# A nanobody on the helix and strand of a phage ABA sandwich domain

The surface this nanobody covers has two main parts: a helix bearing both polar and nonpolar side chains, and a neighbouring strand with two acidic residues and a tryptophan close by. It belongs to a phage ABA sandwich domain-containing protein from Desulfovibrionaceae.

Target sequence: MSELIIEDLEKQLDEFFGAELPDRALQDVNVALQVAEMVKCKGYSFQMEDLCRRSMDESMWRASFSKDGEDFYVDDARAAVAVCAAVVKALG

Starting nanobody: QVQLQESGGGLVQAGGSLRLSCVASGRSISSDAMVWFRQAPGKERKFVAAIYDGGTIYAESVKGRFTISRDNAKNTVHLQMNSLKPEDTAVYYCHSYDQGSGRFYWGKGTQVTVSS

The two are predicted to dock like this:
């Protein structure tokens, strides 16, 4: 079982992107999608699914990156976190 | 209250085009990440395209064929779907994330059926 800790993810994102990392990527899905596009430019395919299709107040997001037959995905209730954690998994 | 209403779906032959619209009421969507999802029978809702502050992103299966756009003056997001294939058949849902409240909003969906 792995818990997604924002401070750890921020550190890892900084290691990959440095000054190019936009502010608030883990808090703002607009920014998380910008980061996903940066990863797509490295040759990854991006996919996102809502696994809890019946709840308006709850979601479980699956964000995925794939390259060269390898799949990297993360599930999290927070959409920006799922995207960014999948980035870390894919680039790590 | 906040409502998203999709329109523009229908039956179309493969190779054809449709333009979907999602009109929001009850709040401005100008600063939201606006997303189209689609759901085939018995499957999860899957990402199609998103428009966010500064850009757009597409699922690989629709890239080059679909174009998402936003008209903030009309509080509307559009999905232009060209070169449609039978595998694009699904209910298409408009989705927004309200950063102020932290709530997600879904439209009721519009059916797109692409015949071979």
């Amino acid at each position: 079982m792995s818990e997604l800790i924002i401070e750890d993810l921020e550190k890892q994102l900084d290691e990959f992107f440095g000054a190019e990392l936009p502010d608030r990527a883990l808090q703002d899905v607009n920014v998380a999608l910008q980061v996903a596009e940066m990863v797509k430019c490295k040759g990854y395919s991006f996919q996102m699914e809502d696994l809890c299709r019946r709840s308006m107040d709850e979601s479980m997001w699956r964000a995925s990156f794939s390259k060269d037959g390898e799949d990297f995905y993360v599930d999290d209730a927070r959409a920006a976190v799922a995207v960014c954690a999948a980035v870390v998994k894919a680039l790590g | 209250q906040v409502q998203l209403q999709e329109s523009g779906g229908g039956l179309v032959q493969a190779g054809g085009s449709l333009r979907l619209s999602c009109v929001a009421s009850g709040r401005s969507i100008s600063s939201d990440a606006m997303v189209w999802f689609r759901q085939a029978p018995g499957k999860e809702r899957k990402f199609v395209a998103a428009i966010y502050d500064g850009g757009t992103i597409y699922a690989e299966s629709v890239k080059g064929r679909f174009t998402i756009s936003r008209d903030n003056a009309k509080n509307t997001v559009h999905l232009q779907m060209n070169s449609l294939k039978p595998e694009d058949t699904a209910v298409y849902y408009c989705h927004s994330y309200d950063q102020g409240s932290g709530r997600f909003y879904w439209g009721k969906g519009t059916q797109v059926t692409v015949s071979s």

Numbering runs sequentially along each chain and follows no antibody scheme. All structures and changes in binding are computed, and none has been checked by experiment.

At the outset, binder framework residues Arg45 and Phe47 pair with the backbone of the target strand, while Arg45 and Lys46 form salt bridges to target Asp50 and Glu49. Of the binding loops, CDR1 and CDR2 face the helix, and CDR3 reaches target Val29 and Trp61. Each variant is made from the current lead, initially this starting design.

## CDR2 along the helix

The first variant combines D32F, Y52W and I57V. Binder Asp32 grazes target Asn30, Tyr52 rests on target Asn30, Leu33 and Gln34, and Ile57 meets target Ala36, Lys40 and Phe46. The model suggests that these mutations leave affinity far lower than before. No reliable binding geometry emerges, so crowding by the larger rings and loss of packing with valine remain only possibilities.

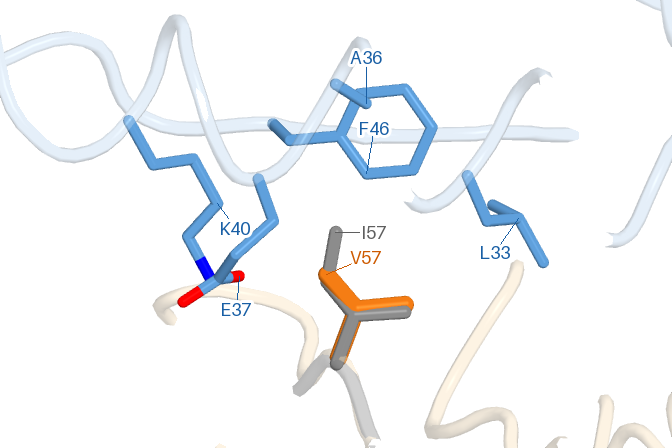
I57V, with the old side chain gray, the new one orange, and target residues including Ala36, Lys40 and Phe46 blue. Each close-up shows one of several predicted models, with close polar atoms joined by dashes; the discussion ignores those that don't recur across predictions.

A50Y, Y52S and D53S alter the same tyrosine along with binder Ala50, which skims target Leu33, and Asp53, whose backbone hydrogen-bonds to target Asn30 and Gln34. By the model's reckoning, this variant is a much weaker binder than the current lead. Its placement is uncertain, but a ring added at position 50 seems unable to replace the one removed at 52.

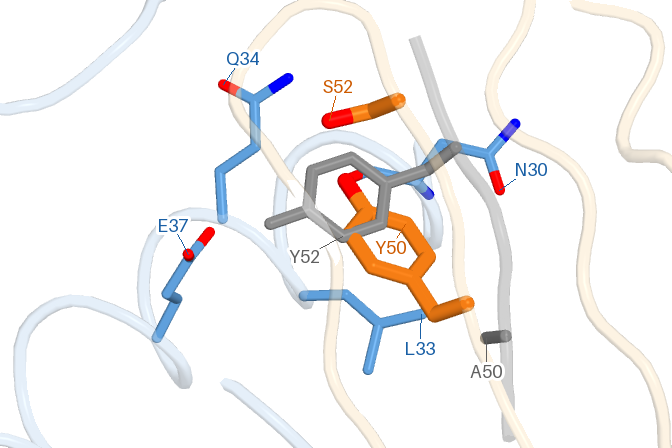
Y52S and A50Y beside target Asn30, Leu33, Gln34 and Glu37.

Y52R and R103D replace the helix-facing tyrosine and binder Arg103, which has no lasting target contact. With this pair, predicted binding suffers badly. The complex is poorly defined; a flexible, charged arginine may cover target Leu33 less well than a ring does.

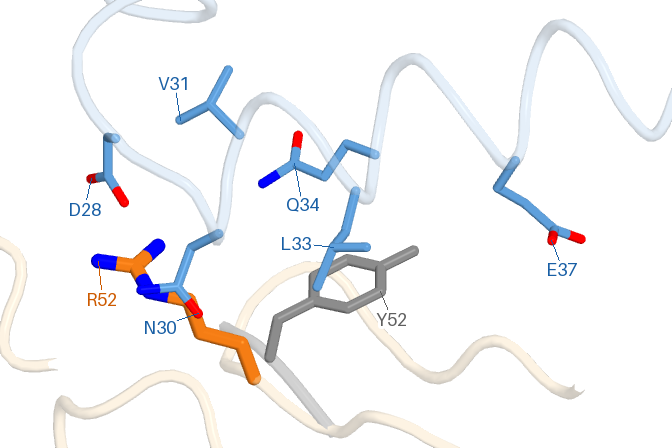
Y52R, overlaid on the earlier design's pose, near target Asn30, Leu33, Gln34 and Glu37.

G54Q adds a side chain at binder Gly54, which does not steadily engage the target. In summary, the prediction is an essentially neutral change, and it is not kept. Gln54 only brushes target Gln34. Binder Asp53 loses its backbone bond to that residue while Arg45 gains packing on target Asp50, changes that may offset each other.

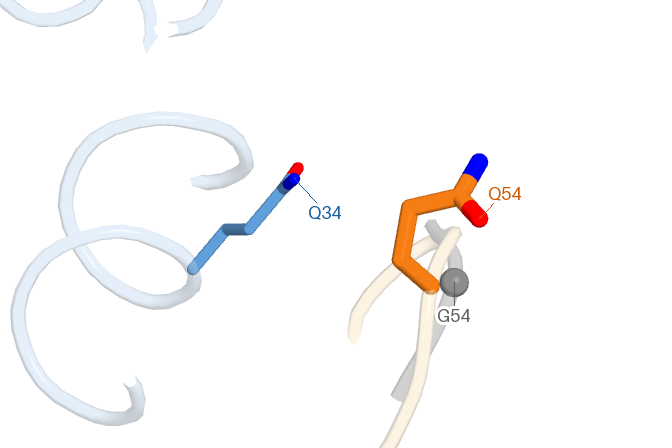
G54Q beside target Gln34.

## CDR1 and CDR3 near the start of the helix

S31F and Y52H change binder Ser31, whose backbone hydrogen-bonds to target Asn30, and Tyr52, which lies against the same asparagine. Together they render the binder less potent in predicted binding. The model cannot place the variant with confidence. Histidine may offer the helix too little nonpolar surface, though the added phenylalanine could also contribute.

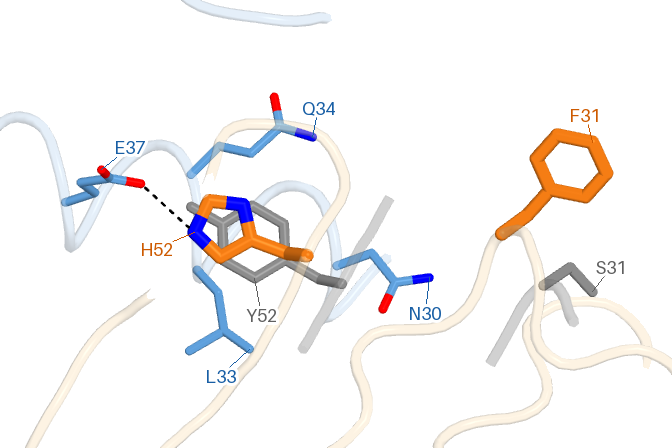
Y52H and S31F with target Asn30, Leu33, Gln34 and Glu37.

A50P, H95Y and Y97I affect binder Ala50, at the fringe of target Leu33, and His95 and Tyr97, which lean on target Trp61 and Val29 respectively. Set against the current lead, this variant is predicted to be a weaker binder. Without a dependable structure, backbone strain from proline cannot be separated from disturbed CDR3 packing.

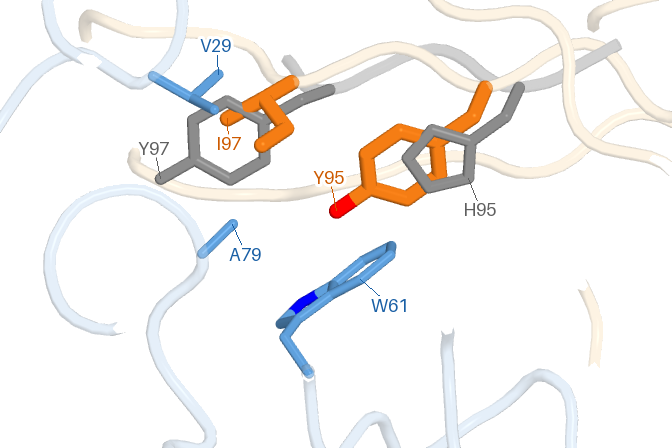
Y97I and H95Y with target Val29, Trp61 and Ala79.

Y52H and Y97D exchange two binder tyrosines, one centred on target Leu33 and the other on target Val29. The model suggests that affinity ends up lower than before. It offers no trustworthy contacts, but both substitutions bring more polar groups to nonpolar partners, a plausible cost.

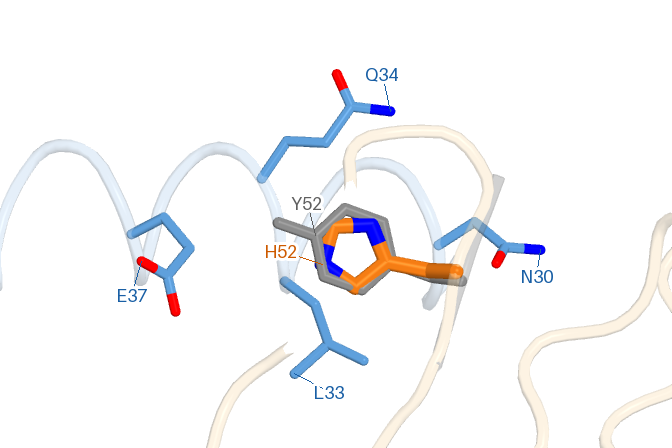
Y52H facing target Asn30, Leu33, Gln34 and Glu37.

S31R and Y52R put arginine at two binder positions that touch target Asn30. By the model's reckoning, the variant binds far more weakly than the current lead, which remains the starting design. No settled orientation appears, perhaps because two long, charged side chains are hard to bury against this stretch of helix.

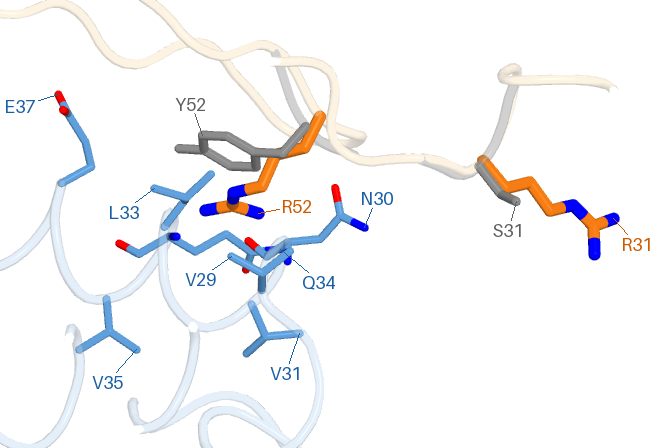
Y52R and S31R, overlaid on the earlier design's pose, near target Val29, Asn30, Leu33 and Gln34.

## CDR3 around target Trp61 and Val29

F104H changes only the binder ring that rests on target Trp61. Here predicted binding improves, and the variant becomes the current lead. His104 keeps the tryptophan contact. Elsewhere, binder Ala33 gains packing on target Val29 and Glu60 forms a salt bridge with target Lys40, while Asp53 loses its backbone bond to target Gln34. The smaller ring may let the whole nanobody seat more favorably.

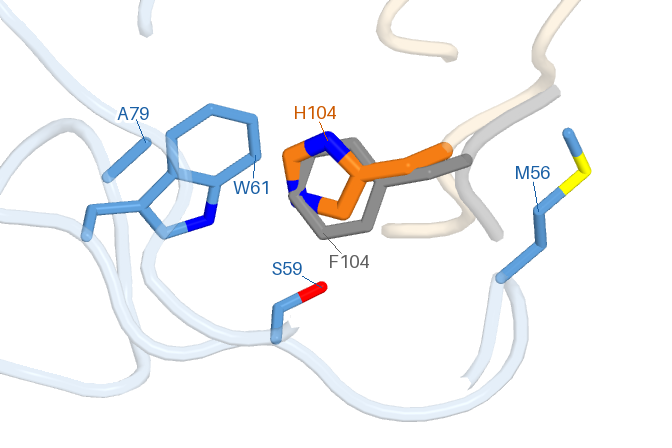
F104H among target Met56, Ser59, Trp61 and Ala79.

S31A and H104Y replace binder Ser31, bonded through its backbone to target Asn30, and the new histidine on target Trp61. The computed verdict is a setback. Ala31 retains the backbone bond, and Tyr104 touches target Ser59, Trp61 and Ala79, hydrogen-bonding to the latter two. However, the salt bridge from binder Glu60 to target Lys40 disappears. Extra local contacts may come at the expense of overall fit, although the role of S31A is not isolated.

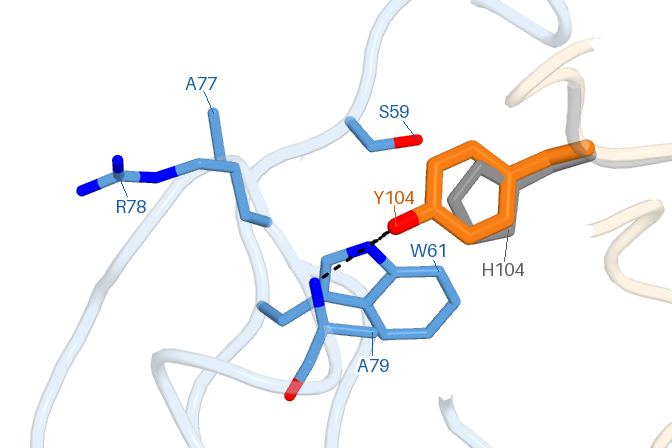
H104Y among target Ser59, Trp61 and Ala79.

A33F, Y97L and Q99E alter binder Ala33 and Tyr97, both against target Val29, and Gln99, which touches target Asp28 and bonds to the backbone of target Gln27. These mutations are predicted to render the binder far less potent. The resulting geometry is unreliable. Phenylalanine may be too large for the alanine's space, and glutamate may be repelled by target Asp28.

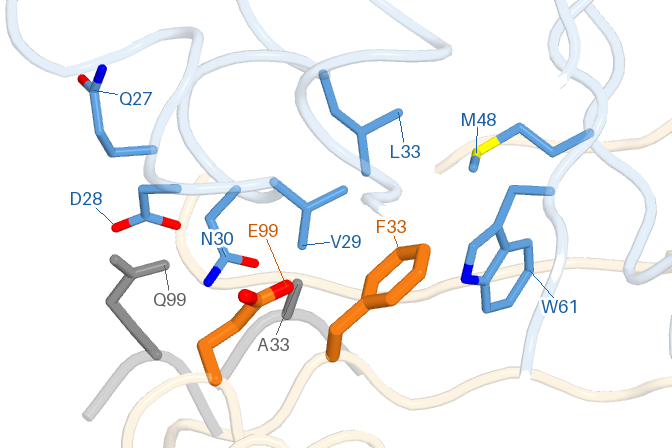
A33F and Q99E near target Gln27, Asp28, Val29 and Asn30.

## The helix face from target Asn30 to Lys40

G54Q returns alongside I57L. Binder Gly54 has no stable partner, whereas Ile57 sits against target Ala36, Glu37, Lys40 and Phe46. The model suggests that the pair leaves affinity higher than before, and both mutations join His104 in the current lead. Leu57 touches target Glu37, Lys40 and Phe46, Gln54 stays unengaged, and binder Tyr97 gains a hydrogen bond to the backbone of target Gln27. Since G54Q alone is neutral in the starting design, leucine is the likelier cause, perhaps because it branches farther from the backbone.

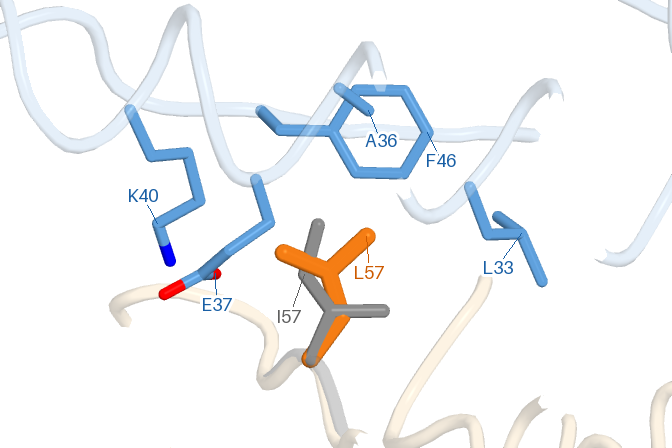
I57L against target Leu33, Ala36, Glu37, Lys40 and Phe46.

S31L, T56P and Y58G involve binder Ser31 and Tyr58, whose backbones bond to target Asn30 and Lys40 respectively, and Thr56, which lightly touches target Glu37. By the model's reckoning, this variant is a much weaker binder than the current lead. It adopts no convincing pose. Proline restricts a backbone and glycine loosens it, so together they may distort the segment carrying binder Leu57.

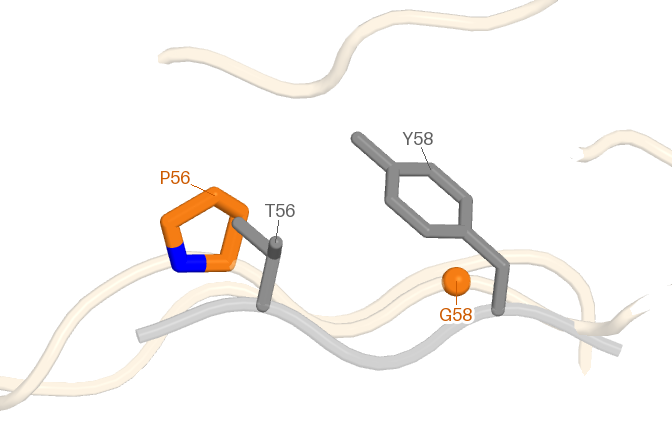
Y58G and T56P, with no target residue near enough to be drawn.

D32I, Y52F and R103L make three binder positions less polar. Asp32 barely reaches target Asn30, Tyr52 covers target Asn30, Leu33 and Gln34, and Arg103 lacks a steady partner. Predicted binding improves greatly, and all three pass into the current lead.

Ile32 now packs against target Asn30 and Phe52 against target Leu33, Gln34 and Glu37, while Leu103 remains unengaged. Binder Leu57 adds target Ala36, and Tyr97 adds target Asp28 and a backbone bond to target Asn30. Binder Asp53 gives up its bond to that asparagine, and framework contacts with target Arg53 and Met56 lapse. Shedding a hydroxyl and a charge may let the loops settle closer to the helix, but no single mutation can be credited.

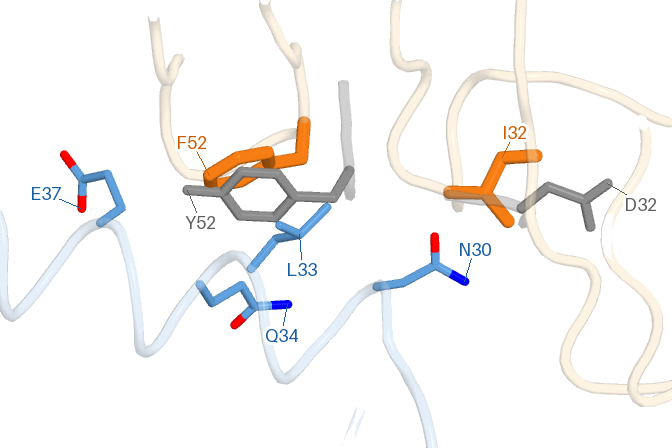
Y52F and D32I with target Asn30, Leu33, Gln34 and Glu37.

F52Y and L57I restore two starting residues. Binder Phe52 and Leu57 share target Leu33 and Glu37, and between them also cover target Gln34, Ala36, Lys40 and Phe46. Set against the current lead, the variant is a far weaker binder in the model. Neither restored residue reaches target Glu37, and Ile57 also loses target Leu33. Binder Ile32, Gln54 and Tyr97 lose packing as the framework gains contacts with target Cys52 and Arg53. This suggests that small differences in side-chain shape can tip the nanobody away from the helix.

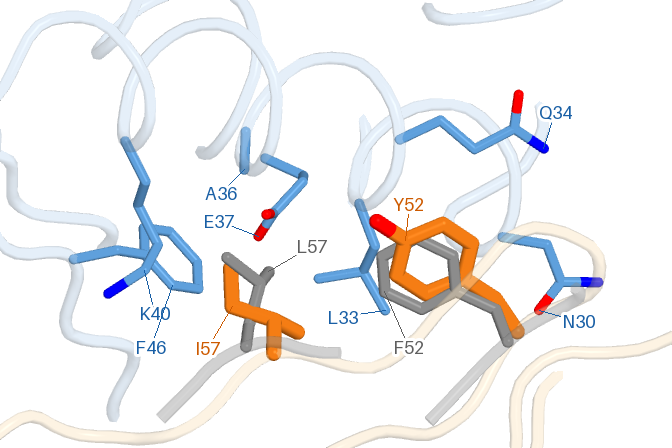
L57I and F52Y along target Leu33, Gln34, Glu37, Lys40 and Phe46.

A50S, L57F and Y97I change binder Ala50 at the edge of target Leu33, Leu57 between the helix and target Phe46, and Tyr97 on target Asp28, Val29 and Asn30. In summary, the prediction is a large setback. No credible arrangement is found; phenylalanine may overfill the leucine's site, and isoleucine may lack the tyrosine's reach.

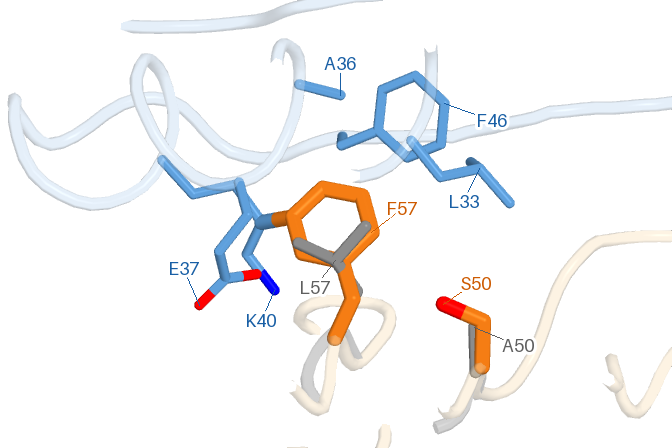
L57F and A50S near target Leu33, Ala36, Glu37, Lys40 and Phe46.

## The interface as a whole

The best design carries D32I, Y52F, G54Q, I57L, R103L and F104H, and is predicted to bind far better than the start, with a confidently modelled interface.

Final sequence: QVQLQESGGGLVQAGGSLRLSCVASGRSISSIAMVWFRQAPGKERKFVAAIFDQGTLYAESVKGRFTISRDNAKNTVHLQMNSLKPEDTAVYYCHSYDQGSGLHYWGKGTQVTVSS

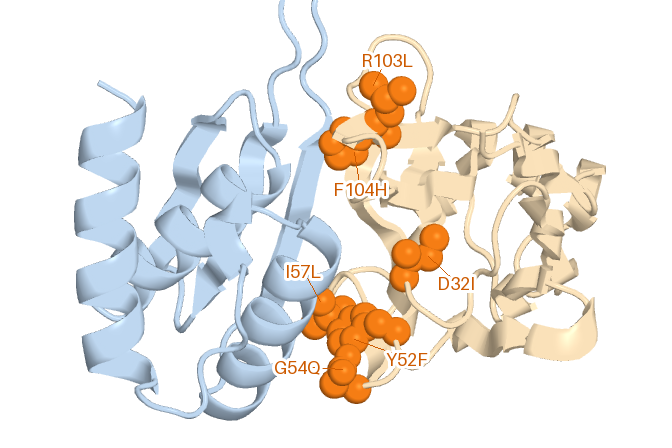
The final complex, with the target pale blue, the binder pale orange and side chains that differ from the start as orange spheres.

The predictions favor closely fitted nonpolar side chains along the target helix: binder Phe52 and Leu57 around target Leu33 and Glu37, accompanied by Ile32 on target Asn30. Beside target Trp61, they favor histidine at binder position 104. The best design also retains a small Ala33, with Tyr97 and Gln99 near the start of the helix. Its framework Arg45, Lys46 and Phe47 hold the acidic strand through backbone pairing and salt bridges, although no variant tests them. Binder Gln54 ends up hydrogen-bonded to target Gln34, but neither it nor Leu103 has a demonstrated benefit of its own.

The predictions disfavor variants with charged, more polar or oversized residues at binder position 52, valine, isoleucine or phenylalanine at 57, proline and glycine flanking 57, or replacements of Ser31, Ala50 or Tyr97. These cautions all come from combined mutations, so they apply less firmly to any one residue. Overall, the model favors side chains that let the whole nanobody sit well on the helix over those that merely add local contacts.